# Variants of a nanobody designed against Schistosomatidae dynein light chain

Target, dynein light chain from Schistosomatidae: MTSSDNKLVAVVKYVDMPEEMQNDAVELCYQGMEKFGEECKIATYLKKEFDNRYGKHWHCVVGKSFGSYISHEENKFIFFHLNDYYVILYKAG

Starting nanobody, numbered sequentially like the target: QVQLVESGGGLVQPGGSLRLSCAASGRTDSIKAMNWVRQPPGKGLEWVSGINLDFGLEVYADSVEGRFTIIRDNDKKMVYLQMTSLKTEDTAVYYCAKDRYISGLGSGGFDSEGQGTQVTVSS

This is the structural model for those sequences.
Amino acid sequence: MTSSDNKLVAVVKYVDMPEEMQNDAVELCYQGMEKFGEECKIATYLKKEFDNRYGKHWHCVVGKSFGSYISHEENKFIFFHLNDYYVILYKAG
Amino acid sequence: QVQLVESGGGLVQPGGSLRLSCAASGRTDSIKAMNWVRQPPGKGLEWVSGINLDFGLEVYADSVEGRFTIIRDNDKKMVYLQMTSLKTEDTAVYYCAKDRYISGLGSGGFDSEGQGTQVTVSS
């Protein structure tokens, strides 16, 4: 038994995104983690939900270690981690 | 209407610790998130940390990761910010604020902000 299994900690590394979208991104990441556990499936879940809510051409990367450098639409980028999963989610296209 | 009162600030040396308190009173049942924001000297508001009251999710700005912990005590209607490994860059007036969201960047839209509490980190 571990007392910390249910603790949810996120850190926002960089953001250019309205507050409601930021909260959606982190909440959907949590939901994806609970439902799937695989990085690719979590990324798919976030991307598809954001496409449905905020228009097409969202992109998402989920992993535990990666570098990135990305051009994105204004107000449409977040980089955060939730526990040990690092996520970029952005719109371009 | 919710009233928020910050306390616990002070003068501390680099590497030191402080625990800020935020007391909430009034109609607290409508609060969905509590946030700490700070205003460094000569600068605008900077969001520090927040907690989602539905999920128990703690969210931190990158600059305070691993050094600050946000803590909620529902029984006492208190939220705390436990600060450790303080740096001179942490010098600011700290405010607690309610919002519909956490992880938001500071804005002029915060409801029921208090007077703030001064934290000064200096040798």

All structures and binding changes described here are computational predictions, and none has been confirmed by measurement.

## Trial 1: Y101K

According to the prediction, the Y101K variant binds about as well as the starting design. Binder Y101, in the CDR3 loop, rests against target E20 and N23. Lysine keeps only the N23 contact and forms no salt bridge with the nearby glutamates, while binder F55 loses target E27. The aromatic ring therefore seems dispensable. The starting design remains the incumbent, the best design so far and the basis for the next edit.

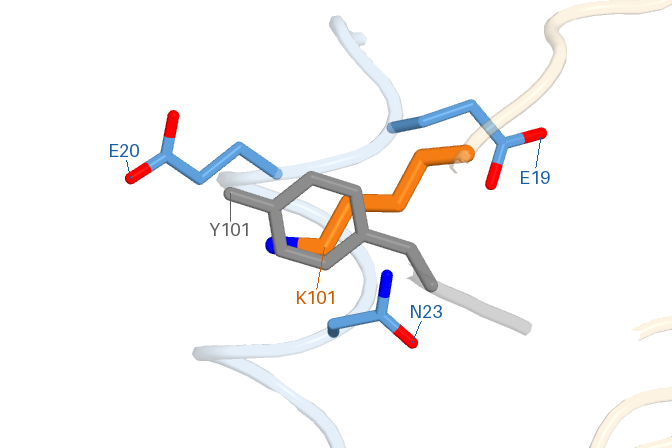
Y101K near target E19, E20 and N23, with the old side chain in gray, the new one in orange and target residues in blue. Only one of the repeated predictions is pictured each time, with dashes for its possible hydrogen bonds; a bond that most other predictions lack is treated as absent in the text.

## Trial 2: M34L

Modelling M34L suggests essentially unchanged binding. Neither methionine nor leucine makes a steady target contact here, so this exchange of similar hydrophobic side chains probably has little bearing on the interface. The edit is not kept.

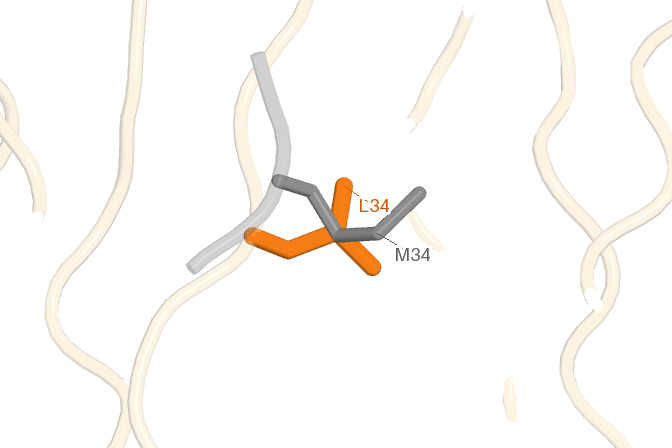
M34L, with no target residue close enough to be drawn.

## Trial 3: L57V and E58N

Introduced into the incumbent, L57V and E58N produce no net change in predicted binding. Binder L57 touches target L8, V9 and V26, whereas the shorter valine reaches only L8. Binder N58 trades the glutamate's salt bridge with target K7 for a hydrogen bond and packing with target N6. The backbone hydrogen bonds to target L8 and A10 survive, which may explain why the pair is tolerated. Neither edit is kept.

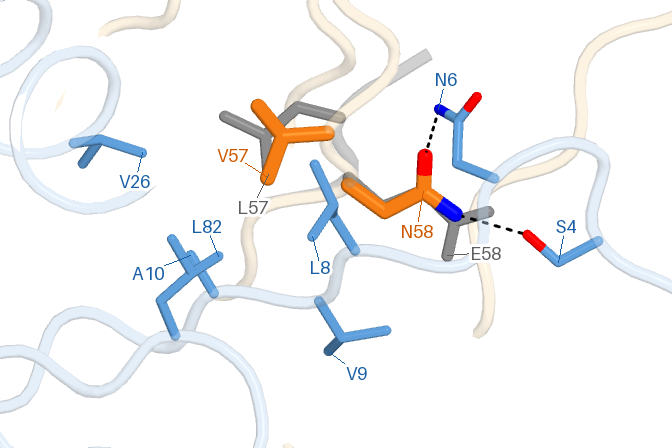
L57V and E58N near target N6, L8, V9, A10 and V26.

## Trial 4: D99Y

With D99Y in place, predicted binding is weaker than for the incumbent. Binder D99 lies close to target E19, and tyrosine removes this pairing of like charges. However, the variant cannot be placed reliably on the target, so contacts do not explain the loss. The bulky ring may disturb the base of CDR3. D99 stays.

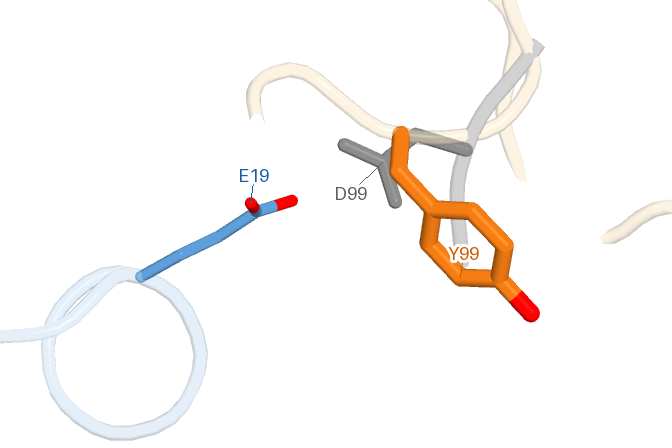
D99Y near target E19.

## Trial 5: S103V

Carrying S103V, the binder is predicted to bind the target more readily. Binder S103 only grazes target Q22 and N23, while valine settles against both and also reaches target V26. Its branched, nonpolar side chain appears to cover this face of the target helix better than the small, polar serine. The variant becomes the incumbent.

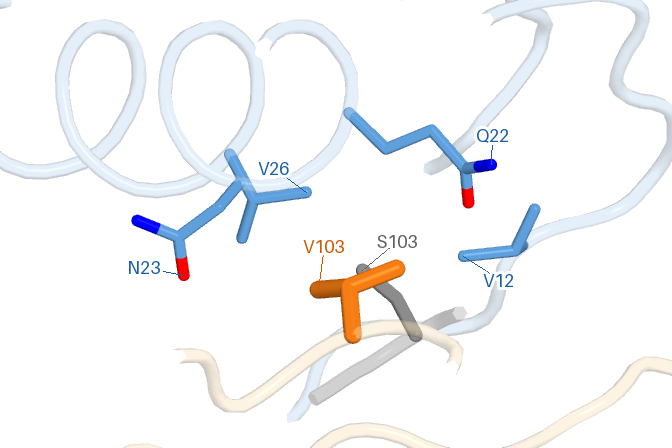
S103V near target V12, Q22, N23 and V26.

## Trial 6: G104L

Evaluated computationally, G104L hurts binding severely. Binder G104 makes only marginal contact with target E19, and the leucine variant has no dependable bound arrangement from which to read contacts. Glycine takes up little room and allows backbone angles that other residues disfavor, and the loop may need either property. The edit is dropped.

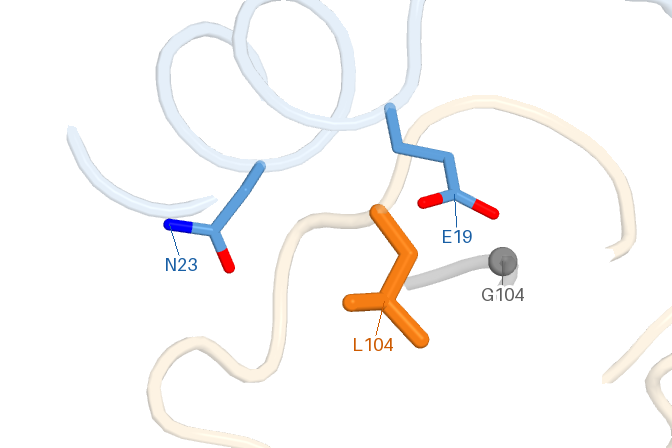
G104L near target E19 and N23, with the variant laid onto the earlier design's pose.

## Trial 7: Y101H

According to the prediction, the Y101H variant binds better than the incumbent. Histidine keeps the tyrosine's contact with target N23 and gives up the one with target E20. Lysine did the same without benefit in trial 1, before S103V was present, so the contacts alone do not explain the gain. A compact polar ring may sit more comfortably beside the asparagine. Y101H is carried forward with S103V.

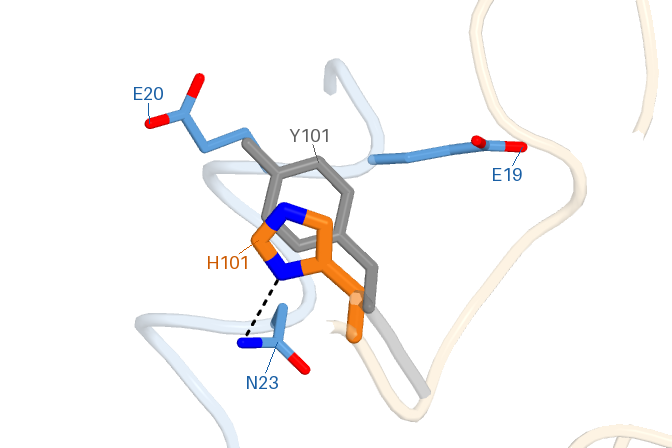
Y101H near target E19, E20 and N23.

## Trial 8: V103R

Modelling V103R suggests much poorer binding. In the incumbent, binder V103 leans on target Q22. Arginine keeps that contact and adds a hydrogen bond to Q22 and a backbone hydrogen bond to target N23. Elsewhere, binder E58 gains target V9 and binder L57 loses target L82. The new bonds may not repay the cost of confining a long, charged side chain against a partly nonpolar surface. V103 stays.

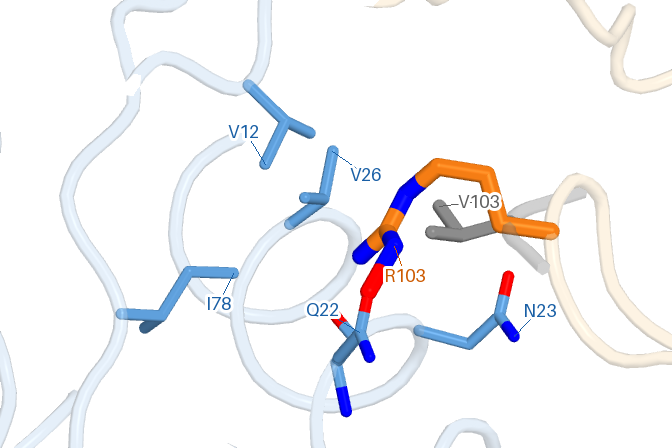
V103R near target V12, Q22, N23, V26 and I78.

## Trial 9: G104Y

Introduced into the incumbent, G104Y produces a large loss in predicted binding. Like glycine, tyrosine only brushes target E19, so its bulk buys no useful packing. Binder D99 also comes close to the like charge of E19, hinting that the loop shifts to accommodate the ring. The edit is discarded.

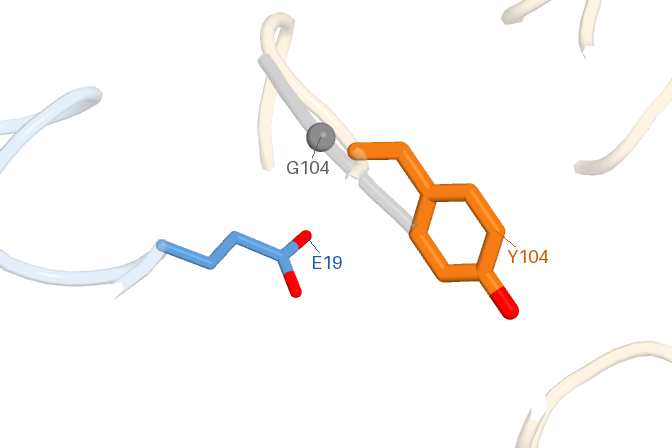
G104Y near target E19.

## Trial 10: V59Y

With V59Y in place, binding is expected to be far weaker than for the incumbent. Binder V59 rests on target A10, and tyrosine extends to target V26 as well. Binder E58 and V103 gain contacts with target V9 and V12, respectively, while binder D99 approaches the like charge of target E19. Despite the added contacts, the ring may be too large for the space between the target's strand and helix. V59 stays.

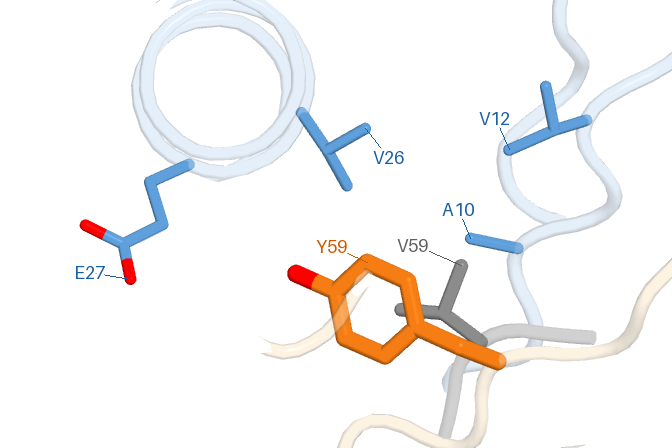
V59Y near target A10, V12, V26 and E27.

## Trial 11: E58Q and V59A

Carrying E58Q and V59A, the binder is predicted to bind less readily. Binder Q58 preserves the backbone hydrogen bonds to target L8 and A10 and adds contact with target V9, but binder A59 scarcely reaches A10. Binder L57 gains target Y30, and binder V103 moves from target Q22 to V26. Thinner packing at position 59 is a plausible cause, although it cannot be separated from the loss of charge at 58. Both edits are dropped.

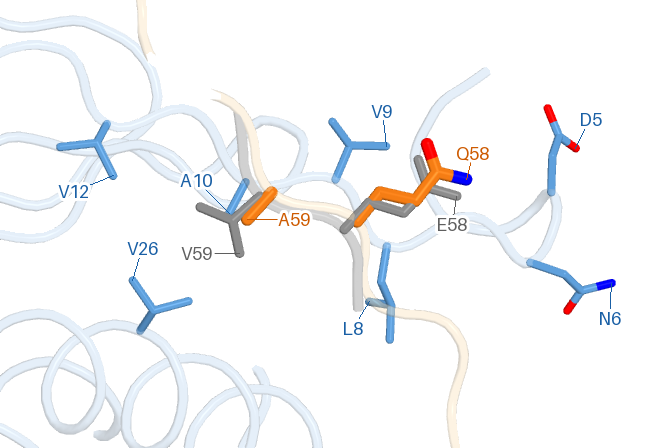
E58Q and V59A near target L8, V9, A10, V12 and V26.

## Trial 12: F55T and I102P

Evaluated together, F55T and I102P help predicted binding. Binder F55 lies against target Y30, whereas threonine only skims target L8 and Y30. Binder I102 makes a backbone hydrogen bond to target N23, which proline reduces to a faint contact. These sparser contacts do not account for the gain. Proline may stiffen CDR3 in a useful shape, or threonine may fit more easily than the ring, but neither edit is tested alone. Both join the incumbent.

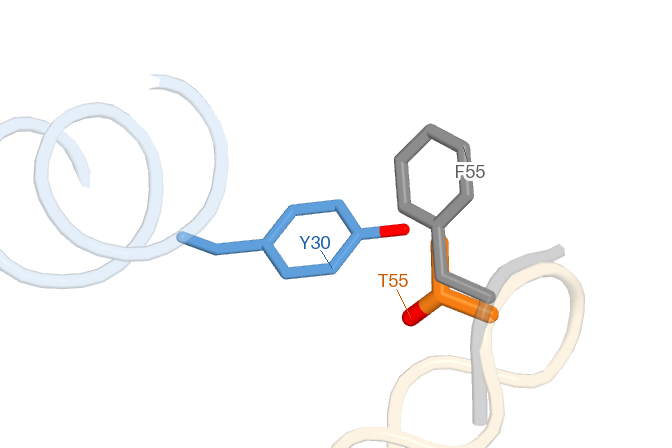
F55T near target Y30.

## Trial 13: G56W and G104R

According to the prediction, the variant with G56W and G104R binds far worse than the incumbent. Binder W56 has no more than the glycine's glancing contact with target L8, while binder R104 forms a salt bridge with target E19. Binder L105 gains target Q22, and binder W47 loses target V12. The salt bridge apparently cannot offset the loss of the two glycines. This agrees with the earlier edits at 104, although G56W may contribute. Neither is kept.

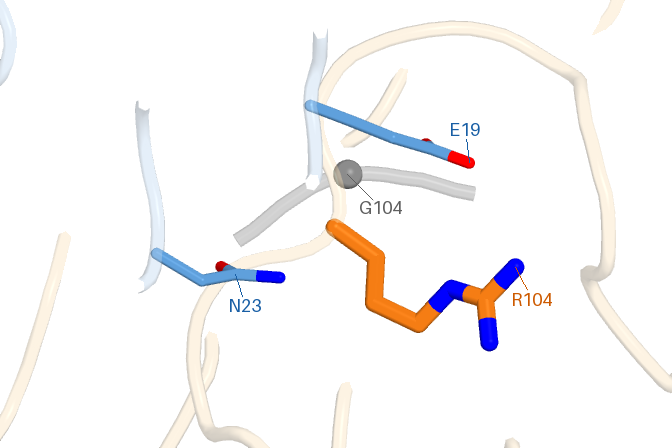
G104R near target E19 and N23.

## Trial 14: V103L

Modelling V103L suggests poorer binding. In this incumbent, binder V103 contacts target Q22 and N23 and makes a backbone hydrogen bond to N23. Leucine instead lies farther along the helix, against target V26 and E27, and binder W47 loses target V12. Hydrophobicity alone seems insufficient, since the longer side chain appears to displace the loop. V103 is retained.

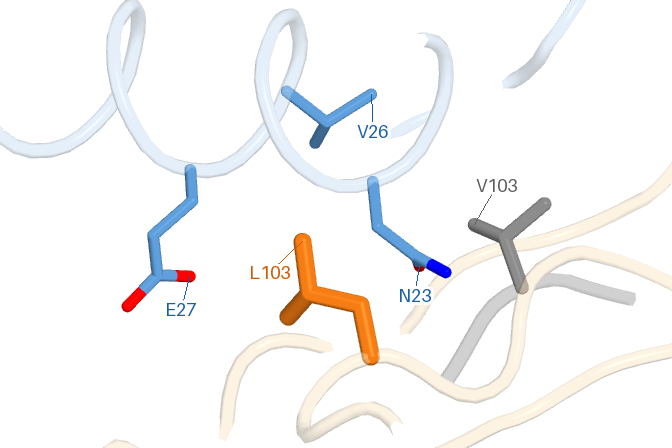
V103L near target N23, V26 and E27, with the old binder laid onto the new pose.

## Trial 15: G104T

Introduced into the incumbent, G104T produces a large loss in computed binding. Glycine grazes target E19, and threonine adds only a light touch on target N23. The neighbors rearrange: binder V103 exchanges target Q22 for V26, and binder L105 gains target V12 and Q22. That even a modest side chain is so costly supports a role for glycine in shaping the loop. The edit is dropped.

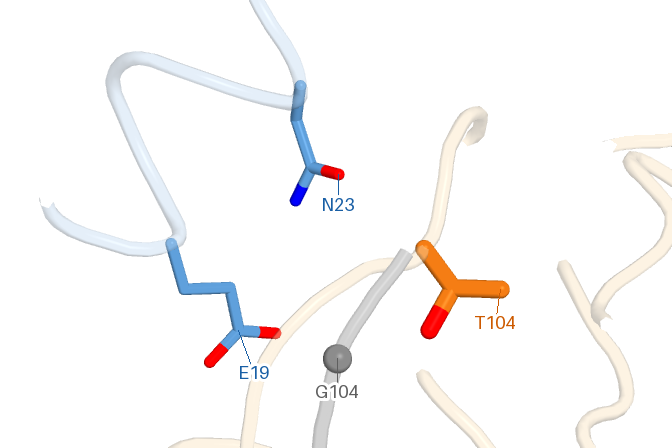
G104T near target E19 and N23, with the old binder laid onto the new pose.

## Trial 16: V59I

With V59I in place, predicted binding is about the same as for the incumbent. Isoleucine keeps the valine's contact with target A10 and adds target V26. Tyrosine reached the same residues and fared far worse, which suggests that the site accepts a slightly larger aliphatic group more easily than an aromatic ring. The incumbent keeps V59.

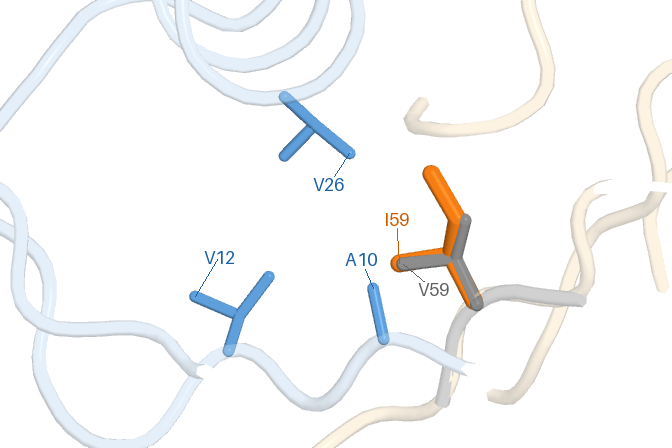
V59I near target A10, V12 and V26.

## Trial 17: V103A

Carrying V103A, the binder is expected to bind much less readily. Alanine still touches target N23 but loses the backbone hydrogen bond to it and the packing against target Q22. Binder W47 also loses target V12, and a new salt bridge between binder R100 and target E19 does not compensate. A methyl group is probably too small to seat the loop on the helix. V103 stays.

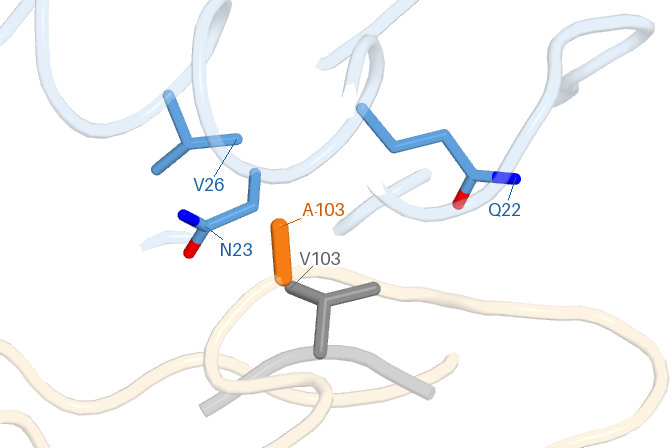
V103A near target Q22, N23 and V26.

## Trial 18: E58W

Evaluated computationally, E58W greatly hurts binding. Binder E58 forms a salt bridge with target K7 and backbone hydrogen bonds with target L8 and A10. The variant's position on the target is too uncertain to assign new contacts. Asparagine was tolerated here alongside L57V, so the lost charge is unlikely to be the whole cause, and the large indole may obstruct the backbone pairing. The edit is not kept.

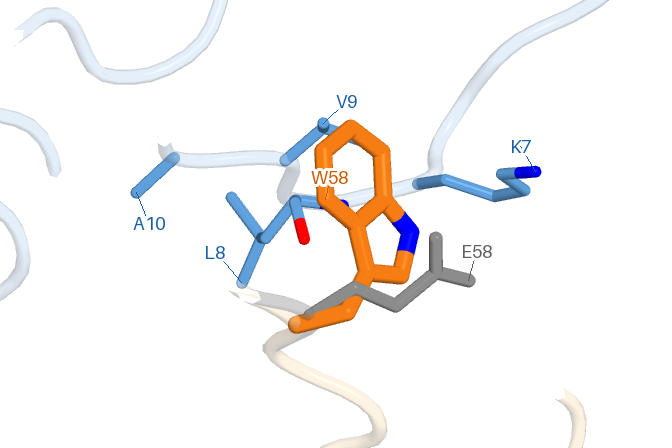
E58W near target K7, L8, V9 and A10, with the variant laid onto the earlier design's pose.

## The design with F55T, Y101H, I102P and S103V

The best design of the series carries these four edits. It is predicted to bind far better than the starting nanobody, and its interface is modelled with confidence.

Final sequence: QVQLVESGGGLVQPGGSLRLSCAASGRTDSIKAMNWVRQPPGKGLEWVSGINLDTGLEVYADSVEGRFTIIRDNDKKMVYLQMTSLKTEDTAVYYCAKDRHPVGLGSGGFDSEGQGTQVTVSS

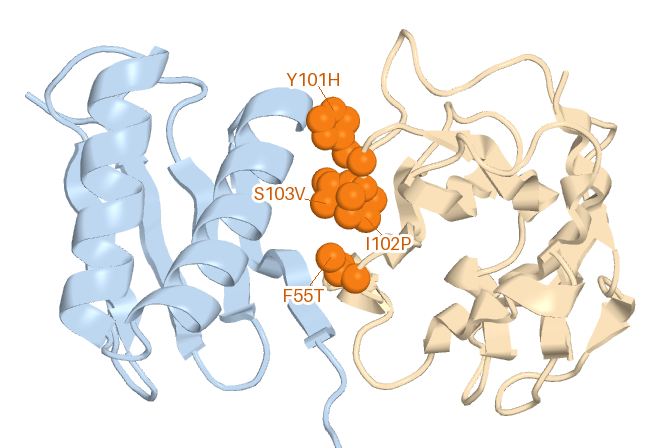
The whole final complex, with the target in pale blue, the binder in pale orange and the side chains that differ from the start as orange spheres.

## What this target wants from a binder

The predictions favor a binder that pairs its backbone with the target strand from L8 to K13. Binder E58, Y60 and D62 supply hydrogen bonds along target L8, A10 and V12. Acidic side chains complement the lysines at either end: binder E58 meets target K7, and binder D62 and E65 meet target K13, with E65 also bonding to target H81. Binder L57, Y60, V59 and W47 cover the nonpolar target residues L8, V9, A10 and V12, respectively. Valine or isoleucine suits position 59.

Against the target helix, the models favor histidine at binder 101 beside target N23, valine at binder 103 against target Q22 and N23, and glycine at binder 104, next to the backbone hydrogen bond from binder L105 to target E19. Binder T55 and P102 are favored as a pair, despite little direct contact.

On the binder, the predictions argue against replacing G104, against alanine, leucine or arginine at 103, and against large aromatic side chains at 58, 59 or 99. They favor side chains sized to their sites, since added contacts, even salt bridges, often accompany weaker predicted binding.